# A nanobody at the sheet edge of a GIY-YIG domain

The target, a GIY-YIG domain-containing protein (possibly just one domain of it): MYYLYVLKCADGTLYTGITMDLKKRVMEHNTSNVLGARYTRSRRPVYLVYSKEAGDESAAKSEEYRFKQLSRAAKLALLKLKK

The starting binder, a 126-residue nanobody: QVQLVESGGGLVQAGDSLRLSCAASGRTFSNSVVGWFRQALGKEREFVAVINLVQDIPYYTDSVKGRFTISRDNAKNTVYLQMNSLKPEDTAVYYCARPSVFILGRPFEPSDYDYWGQGTQVTVSS

In silico complex, binder last:
């Protein structure tokens, strides 16, 4: 099972990704300098604000692409977050 | 397919404590959110508490803050609701639930939860 997920970073920006293991991946974003992402490493701590069961990898990549095409305003509205 | 089973309900006096359990079969809780909801006779199902099992972050409805604690057992694929200082208005059927979609700003809506247990009755007499 792949998940689409969104993290809110310390600077208020959003990071979108996919993974089979949300707990492991969020831990990597917050703690690992090797397995984390460059974007989130400089913006820690990060926390989960959205996740969705997305099915197989192909389905998850399609959902990730569509989510990343949204404007910041549309993302915040979907996530029910304050500007 | 996920099955959720609640247990630990019963009849108690005002001021007593109960601990409810939510056990999952099939998928583990480790990549999910688990919520507790309750439904009093003649009322709609309402949010009580939720835990984000990805980061172990709990949230509570205002009327239970400081009295109820949601937690997990890492070894047993089980989520608990510890209910202290129970009041007659806490009387309800308590349900645990999982969503297929988690939204931090909206984890409190029953319509966002796709997997539900059968419920356990909690009755608090005065």
């Amino acid at each position: 099972m792949y998940y689409l997920y969104v993290l809110k970073c310390a600077d208020g920006t959003l990071y979108t990704g996919i993974t089979m293991d949300l707990k492991k991946r969020v831990m990597e974003h917050n703690t690992s300098n090797v397995l984390g992402a460059r974007y989130t490493r400089s913006r820690r701590p990060v926390y989960l604000v959205y996740s969705k069961e997305a099915g197989d990898e192909s389905a998850a990549k399609s959902e990730e692409y569509r989510f990343k095409q949204l404007s910041r305003a549309a993302k915040l509205a979907l996530l029910k977050l304050k500007k | 397919q996920v099955q959720l089973v609640e247990s630990g309900g019963g009849l108690v006096q005002a001021g007593d404590s109960l601990r409810l359990s939510c056990a999952a079969s099939g998928r583990t809780f480790s990549n999910s959110v688990v919520g507790w909801f309750r439904q009093a006779l003649g009322k709609e199902r309402e949010f009580v508490a939720v835990i984000n099992l990805v980061q172990d972050i709990p949230y509570y409805t205002d009327s239970v803050k400081g009295r109820f604690t949601i937690s997990r057992d890492n070894a047993k694929n089980t989520v608990y609701l510890q209910m202290n200082s129970l009041k007659p208005e806490d009387t309800a059927v308590y349900y645990c639930a999982r969503p297929s979609v988690f939204i931090l700003g909206r984890p409190f809506e029953p319509s966002d939860y796709d997997y539900w247990g059968q419920g356990t009755q909690v009755t608090v007499s005065s």

The site combines a strand of the target, Tyr47 to Glu53, with a helix carrying Leu22, Lys23 and Val26. The binder's CDR3 runs along the strand, with residues 100, 102 and 104 hydrogen-bonding backbone to backbone with target Glu53, Ser51 and Val49. From CDR2, Val54 nestles between the helix and target Leu48, while CDR1 reaches target Tyr3, Leu22 and Glu53. Numbering is sequential along each chain, with no antibody scheme.

All structures and binding effects here are computed, and none has been measured. Each candidate adds swaps to the best binder so far, called the parent sequence, and is compared with it.

## CDR1, CDR2 and the target's helix

The first candidate changes valine 54 to leucine and leucine 104 to proline, and predicted binding is weaker. Val54 sits among target Leu22, Lys23, Val26 and Leu48, and Leu104 bonds to the backbone of target Val49. The variant cannot be placed reliably. Proline has no amide hydrogen to donate, so it may spoil the strand pairing, though either swap could be responsible.

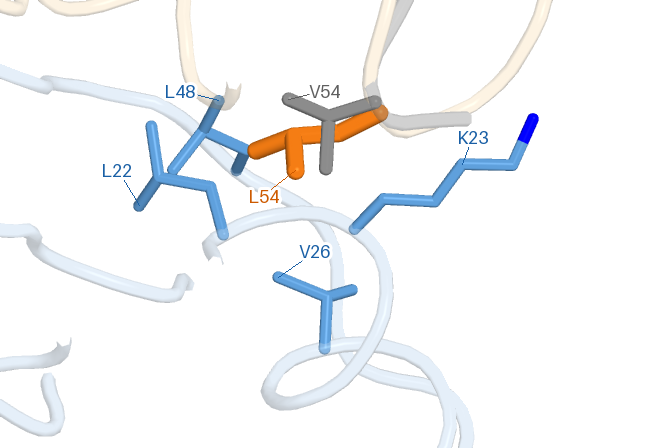
Valine 54 to leucine, overlaid on the parent's pose near target Leu22, Lys23, Val26 and Leu48, with the old side chain gray, the new one orange and target residues blue. Only one of the repeated predictions is pictured each time, with dashes for its possible hydrogen bonds; the text counts only contacts that most of the models share.

Asparagine 31 to histidine with leucine 104 to valine gives a predicted loss. Asn31 lies against target Tyr3 and Leu22, where a ring needs more room, and valine has less reach than leucine toward target Val49. These are only possible causes, since the modelled complex is too uncertain to show new contacts.

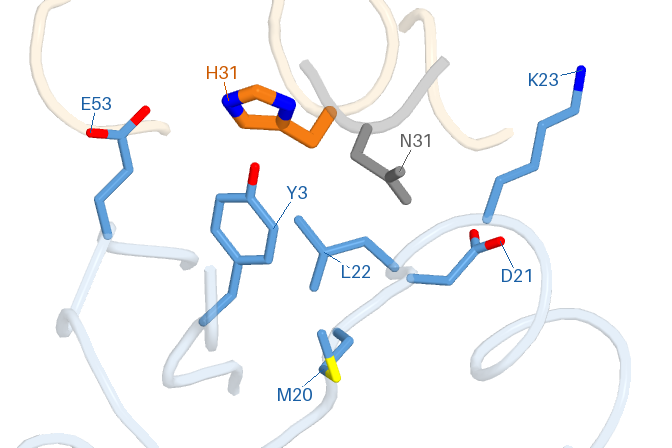
Asparagine 31 to histidine, with target Tyr3, Asp21, Leu22 and Lys23.

With asparagine 31 to aspartate and leucine 53 to glycine, computed binding goes down. The first swap puts a charge where the binder meets target Tyr3 and Leu22. The second removes a side chain that only grazes target Lys23, and may loosen CDR2. No dependable pose emerges, and the starting sequence remains the parent.

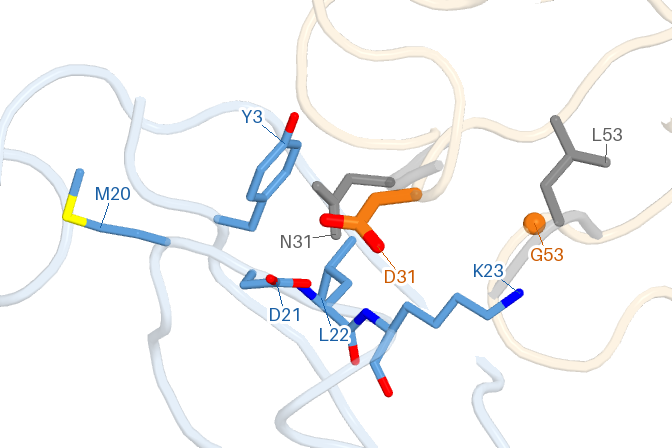
Asparagine 31 to aspartate and leucine 53 to glycine, overlaid on the parent's pose beside target Tyr3, Leu22 and Lys23.

Next come phenylalanine 29 to leucine, leucine 53 to phenylalanine, valine 54 to isoleucine and aspartate 114 to serine, for a predicted gain. Binder positions 29 and 114 make no lasting contact, and Phe53 only brushes target Lys23. Ile54 keeps target Leu22 and Leu48, a natural setting for a greasy side chain, but lets go of Lys23 and Val26. Binder Asn31 and Gln55 also shed contacts, so the interface offers no clear explanation. All four swaps enter the parent sequence.

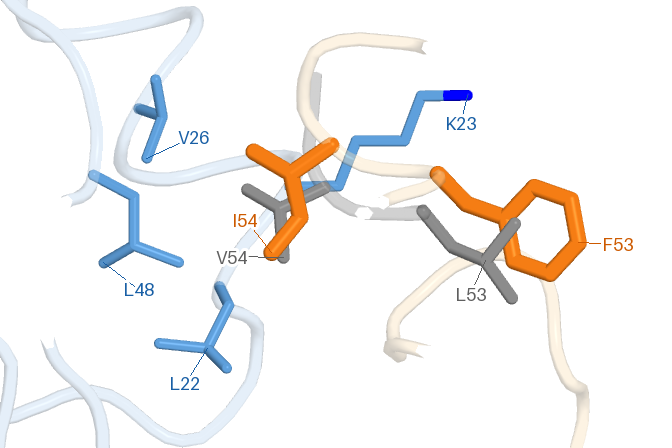
Valine 54 to isoleucine and leucine 53 to phenylalanine, with target Leu22, Lys23, Val26 and Leu48.

## The CDR3 strand and the loops beside it

Valine 101 to isoleucine plus phenylalanine 102 to tyrosine makes predicted binding stronger. Ile101 lies against target Tyr50 and Lys52 as valine did, and its extra carbon may cover the ring and lysine stem better. Tyr102 keeps the backbone bond to target Ser51 but loses phenylalanine's contact with Leu48, whose backbone gains a hydrogen bond from binder Gln55. Both swaps are carried forward.

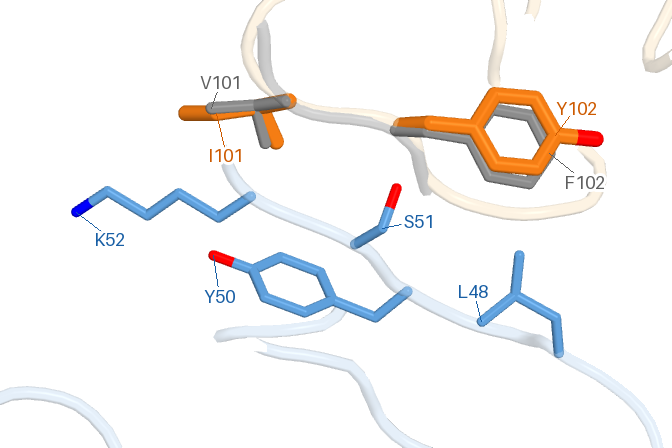
Valine 101 to isoleucine and phenylalanine 102 to tyrosine, with target Leu48, Tyr50, Ser51 and Lys52.

Changing arginine 27 to tryptophan and isoleucine 54 to arginine brings a large predicted loss, with no trustworthy pose. In the parent, Arg27 only skims target Met1, while Ile54 fits against target Leu22, Lys23 and Leu48. A long, positive side chain among leucines and beside a lysine is the likelier culprit.

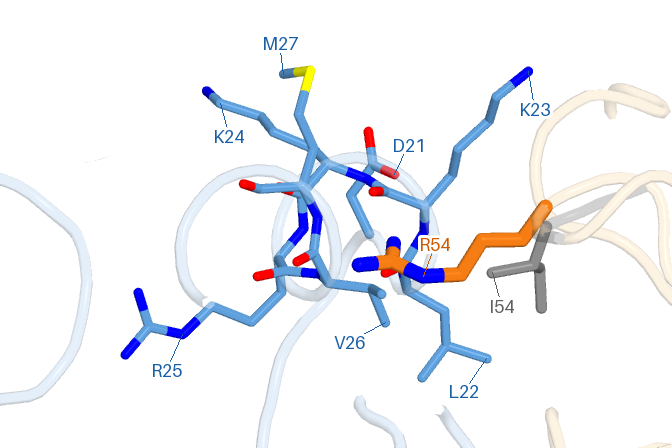
Isoleucine 54 to arginine, overlaid on the parent's pose near target Leu22, Lys23 and Val26.

A candidate combining isoleucine 54 to valine, isoleucine 57 to proline, tyrosine 102 to phenylalanine and serine 114 to aspartate ranks far worse. Phe102 picks up target Leu48, Val49 and Tyr50, but the smaller Val54 is only faintly in touch with target Val26 and Leu48. Binder Gln55 slips off target Leu48, and binder Tyr115 loses its hydrogen bond to target Glu53. Positions 57 and 114 stay off the interface. A looser CDR2 may outweigh the added CDR3 contacts.

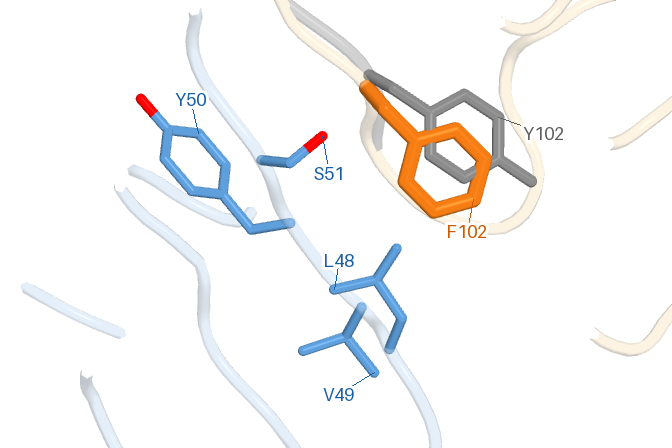
Tyrosine 102 to phenylalanine, with target Leu48, Val49, Tyr50 and Ser51.

Computed binding drops sharply with serine 30 to glycine and phenylalanine 53 to leucine. Old and new residues alike have only glancing contact with target Lys23, and the binder even adds contacts through Asn31 and Tyr102. The contacts do not explain the drop, so perhaps these positions help shape their loops. The parent sequence stands.

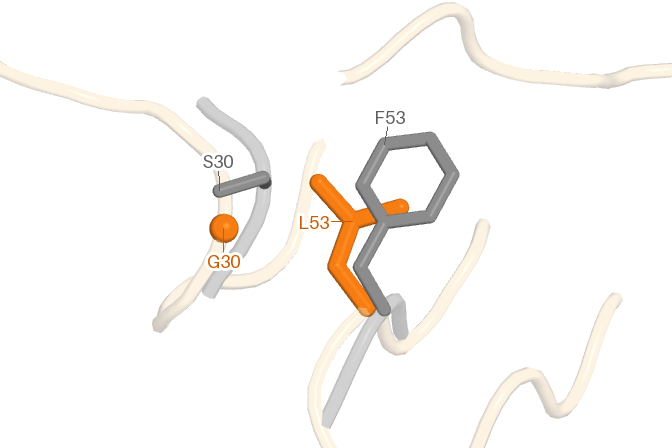
Serine 30 to glycine and phenylalanine 53 to leucine, with no target residue near enough to draw.

## Around the target's Glu53

Proline 58 to threonine and serine 100 to arginine together rank better. Position 58 stays clear of the target. Arg100, like serine, rests against target Glu53 and bonds to its backbone. A positive charge may suit that acidic neighbor, although no salt bridge appears between them. The parent sequence takes up both swaps.

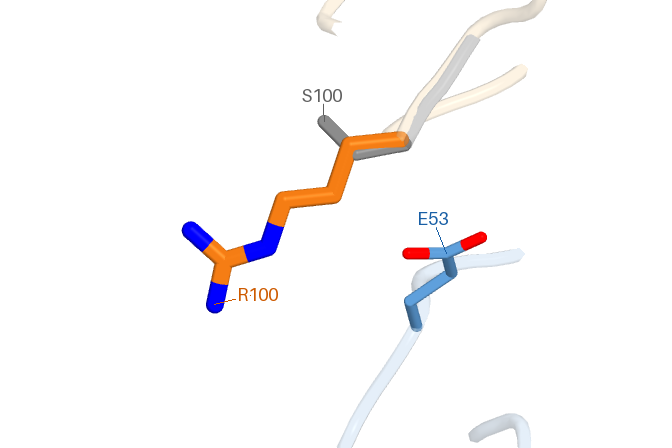
Serine 100 to arginine, beside target Glu53.

When glutamine 55 goes to glycine and arginine 100 back to serine, predicted binding is much weaker and the binder's placement becomes unreliable. In the parent, Gln55 leans on target Tyr47 and Leu48 and hydrogen-bonds to the Leu48 backbone, and glycine has no side chain for that job. Serine paired with target Glu53 in earlier designs, which casts more suspicion on the glycine.

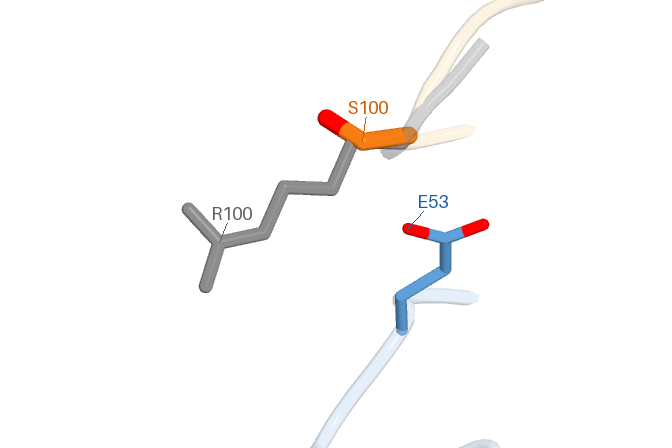
Arginine 100 to serine, beside target Glu53.

Tyrosine 102 to glutamate with tyrosine 115 to phenylalanine produces a steep predicted loss. Glu102 touches target Tyr50 but loses the backbone bond to Ser51. Phe115 lacks tyrosine's hydroxyl and neither bonds to nor touches target Glu53. The binder shifts, and its Arg100 also leaves target Glu53, suggesting that this end of the strand pairing has come undone. Neither swap is kept.

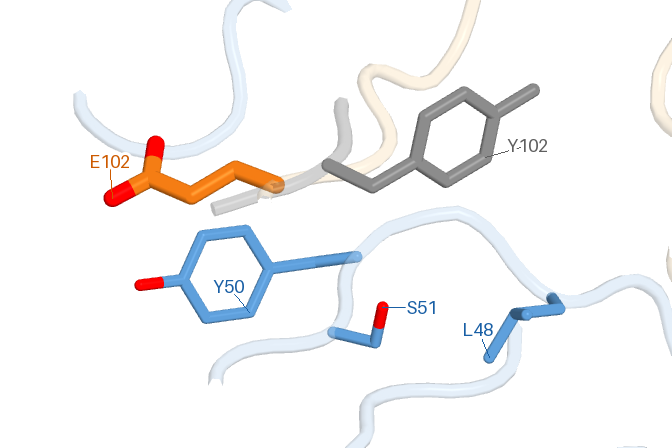
Tyrosine 102 to glutamate, with target Leu48, Tyr50 and Ser51.

## Along the target's Leu48 to Lys52

For tyrosine 102 to phenylalanine and proline 107 to tyrosine, computed binding goes up. Phe102 keeps the backbone bond to target Ser51 and regains Leu48, a good nonpolar partner for the ring. Tyr107 stays off the target, as proline did. Binder Asp56 forms a salt bridge with target Lys23 as Ile54 leaves that lysine. The same swap at 102 appeared in a losing candidate, so its context seems to matter. This becomes the parent sequence.

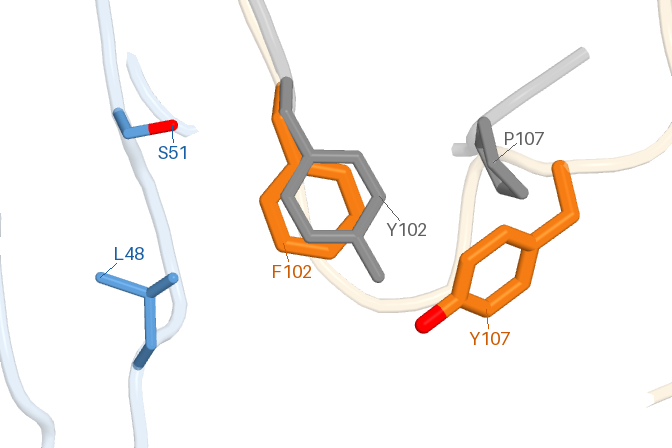
Tyrosine 102 to phenylalanine and proline 107 to tyrosine, with target Leu48 and Ser51.

Isoleucine 101 to tyrosine and leucine 104 to arginine send computed binding far down. Tyr101 still meets target Tyr50 and Lys52, and Arg104 keeps its hold on target Val49 while adding Tyr47. In CDR1, however, Arg27 leaves target Met1, and Asn31 loses target Asp21 and its bond to the Lys23 backbone. The bulkier side chains may nudge the binder out of its best fit.

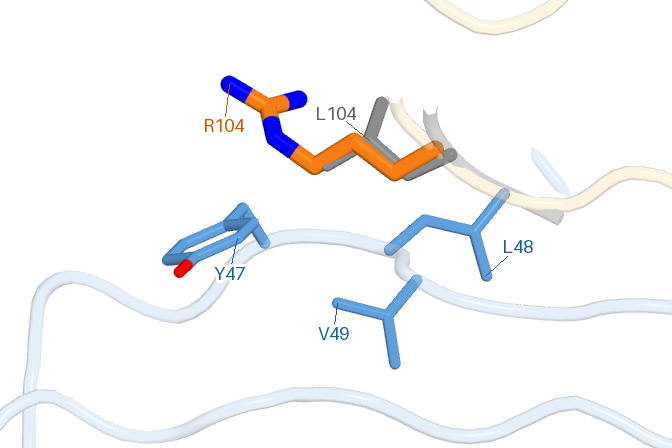
Leucine 104 to arginine, with target Tyr47, Leu48 and Val49.

The pairing of phenylalanine 102 to leucine with leucine 104 to alanine ranks worse. The backbone bonds to target Ser51 and Val49 survive, and Ala104 still touches Val49, but Leu102 does not reach target Leu48. Smaller side chains plausibly bury less nonpolar surface, and the parent sequence is unchanged.

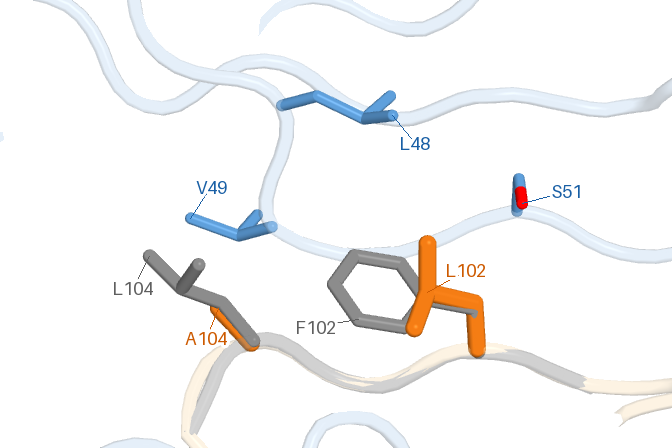
Phenylalanine 102 to leucine and leucine 104 to alanine, with target Leu48, Val49 and Ser51.

## The rim of the site

Arginine 27 to tyrosine with asparagine 31 to aspartate leaves predicted binding about level. Tyr27 gives up arginine's contact with target Met1. Asp31 still touches target Asp21, now acid against acid, and keeps the bond to the Leu22 backbone while losing the one to Lys23. This rim appears to tolerate some change, but the parent sequence stays.

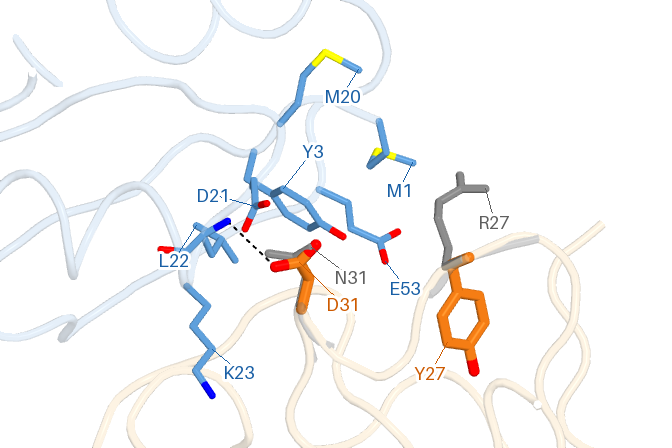
Arginine 27 to tyrosine and asparagine 31 to aspartate, with target Met1, Asp21, Leu22 and Lys23.

Serine 30 to aspartate and arginine 106 to proline result in a large predicted loss. Position 30 trades a faint contact with target Lys23 for one with Tyr3. Pro106 removes a positive charge near target Lys80, which ought to help, but proline may also distort CDR3. Binder Arg27 moves from target Met1 to Glu53, and Asn31 loses target Asp21 and its bond to Lys23. The swaps are dropped.

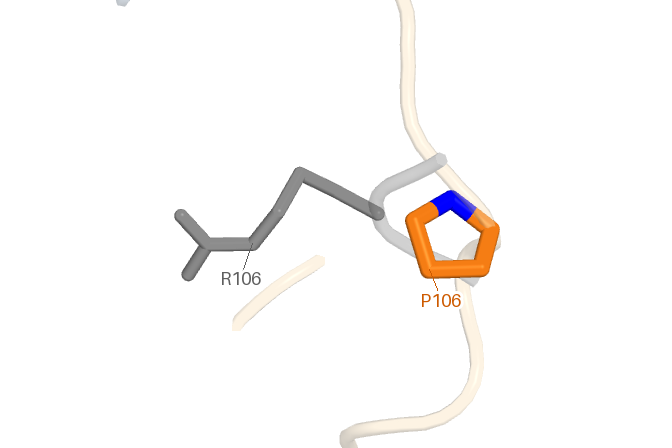
Arginine 106 to proline, with the old binder overlaid on the new pose and no target residue near enough to draw.

## The interface as a whole

The best design is the parent sequence carrying Leu29, Phe53, Ile54, Thr58, Arg100, Ile101, Tyr107 and Ser114. Its interface is confidently modelled, and its predicted binding is far stronger than that of the start.

The final sequence: QVQLVESGGGLVQAGDSLRLSCAASGRTLSNSVVGWFRQALGKEREFVAVINFIQDITYYTDSVKGRFTISRDNAKNTVYLQMNSLKPEDTAVYYCARPRIFILGRYFEPSDYSYWGQGTQVTVSS

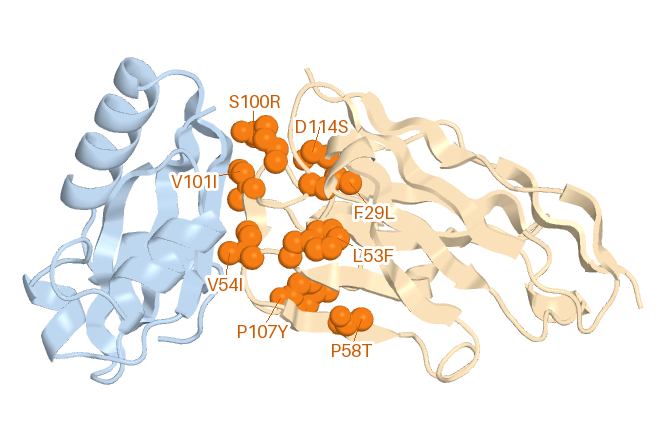
The final complex, with the target pale blue, the binder pale orange and side chains that differ from the start as orange spheres.

Because swaps always came in groups, the preferences at single positions are inferences. The predictions favor a CDR3 that pairs with the target's strand through binder positions 100, 102 and 104, with nonpolar side chains alongside. Ile101 covers target Tyr50 and Lys52, Ile103 meets Tyr50 and Lys80, and Leu104 rests on Val49. Position 102 does best with an aromatic ring, either phenylalanine or tyrosine. In CDR2, they favor isoleucine at 54 against target Leu22 and Leu48, and glutamine at 55 to bond to the Leu48 backbone.

Polar partners complete the modelled site. Binder Arg98, Arg100 and Tyr115 gather around target Glu53, binder Asp56 pairs with target Lys23, and binder Asn31 bonds to the backbone of target Leu22 and Lys23.

The predictions argue against charges at binder positions 54, 102 and 104, extra bulk at 101, proline at 104 or 106, glycine at 30, 53 or 55, and losing the hydroxyl at 115. They also favor keeping Ser30 and Phe53, which hardly meet the target but may support the loops that do.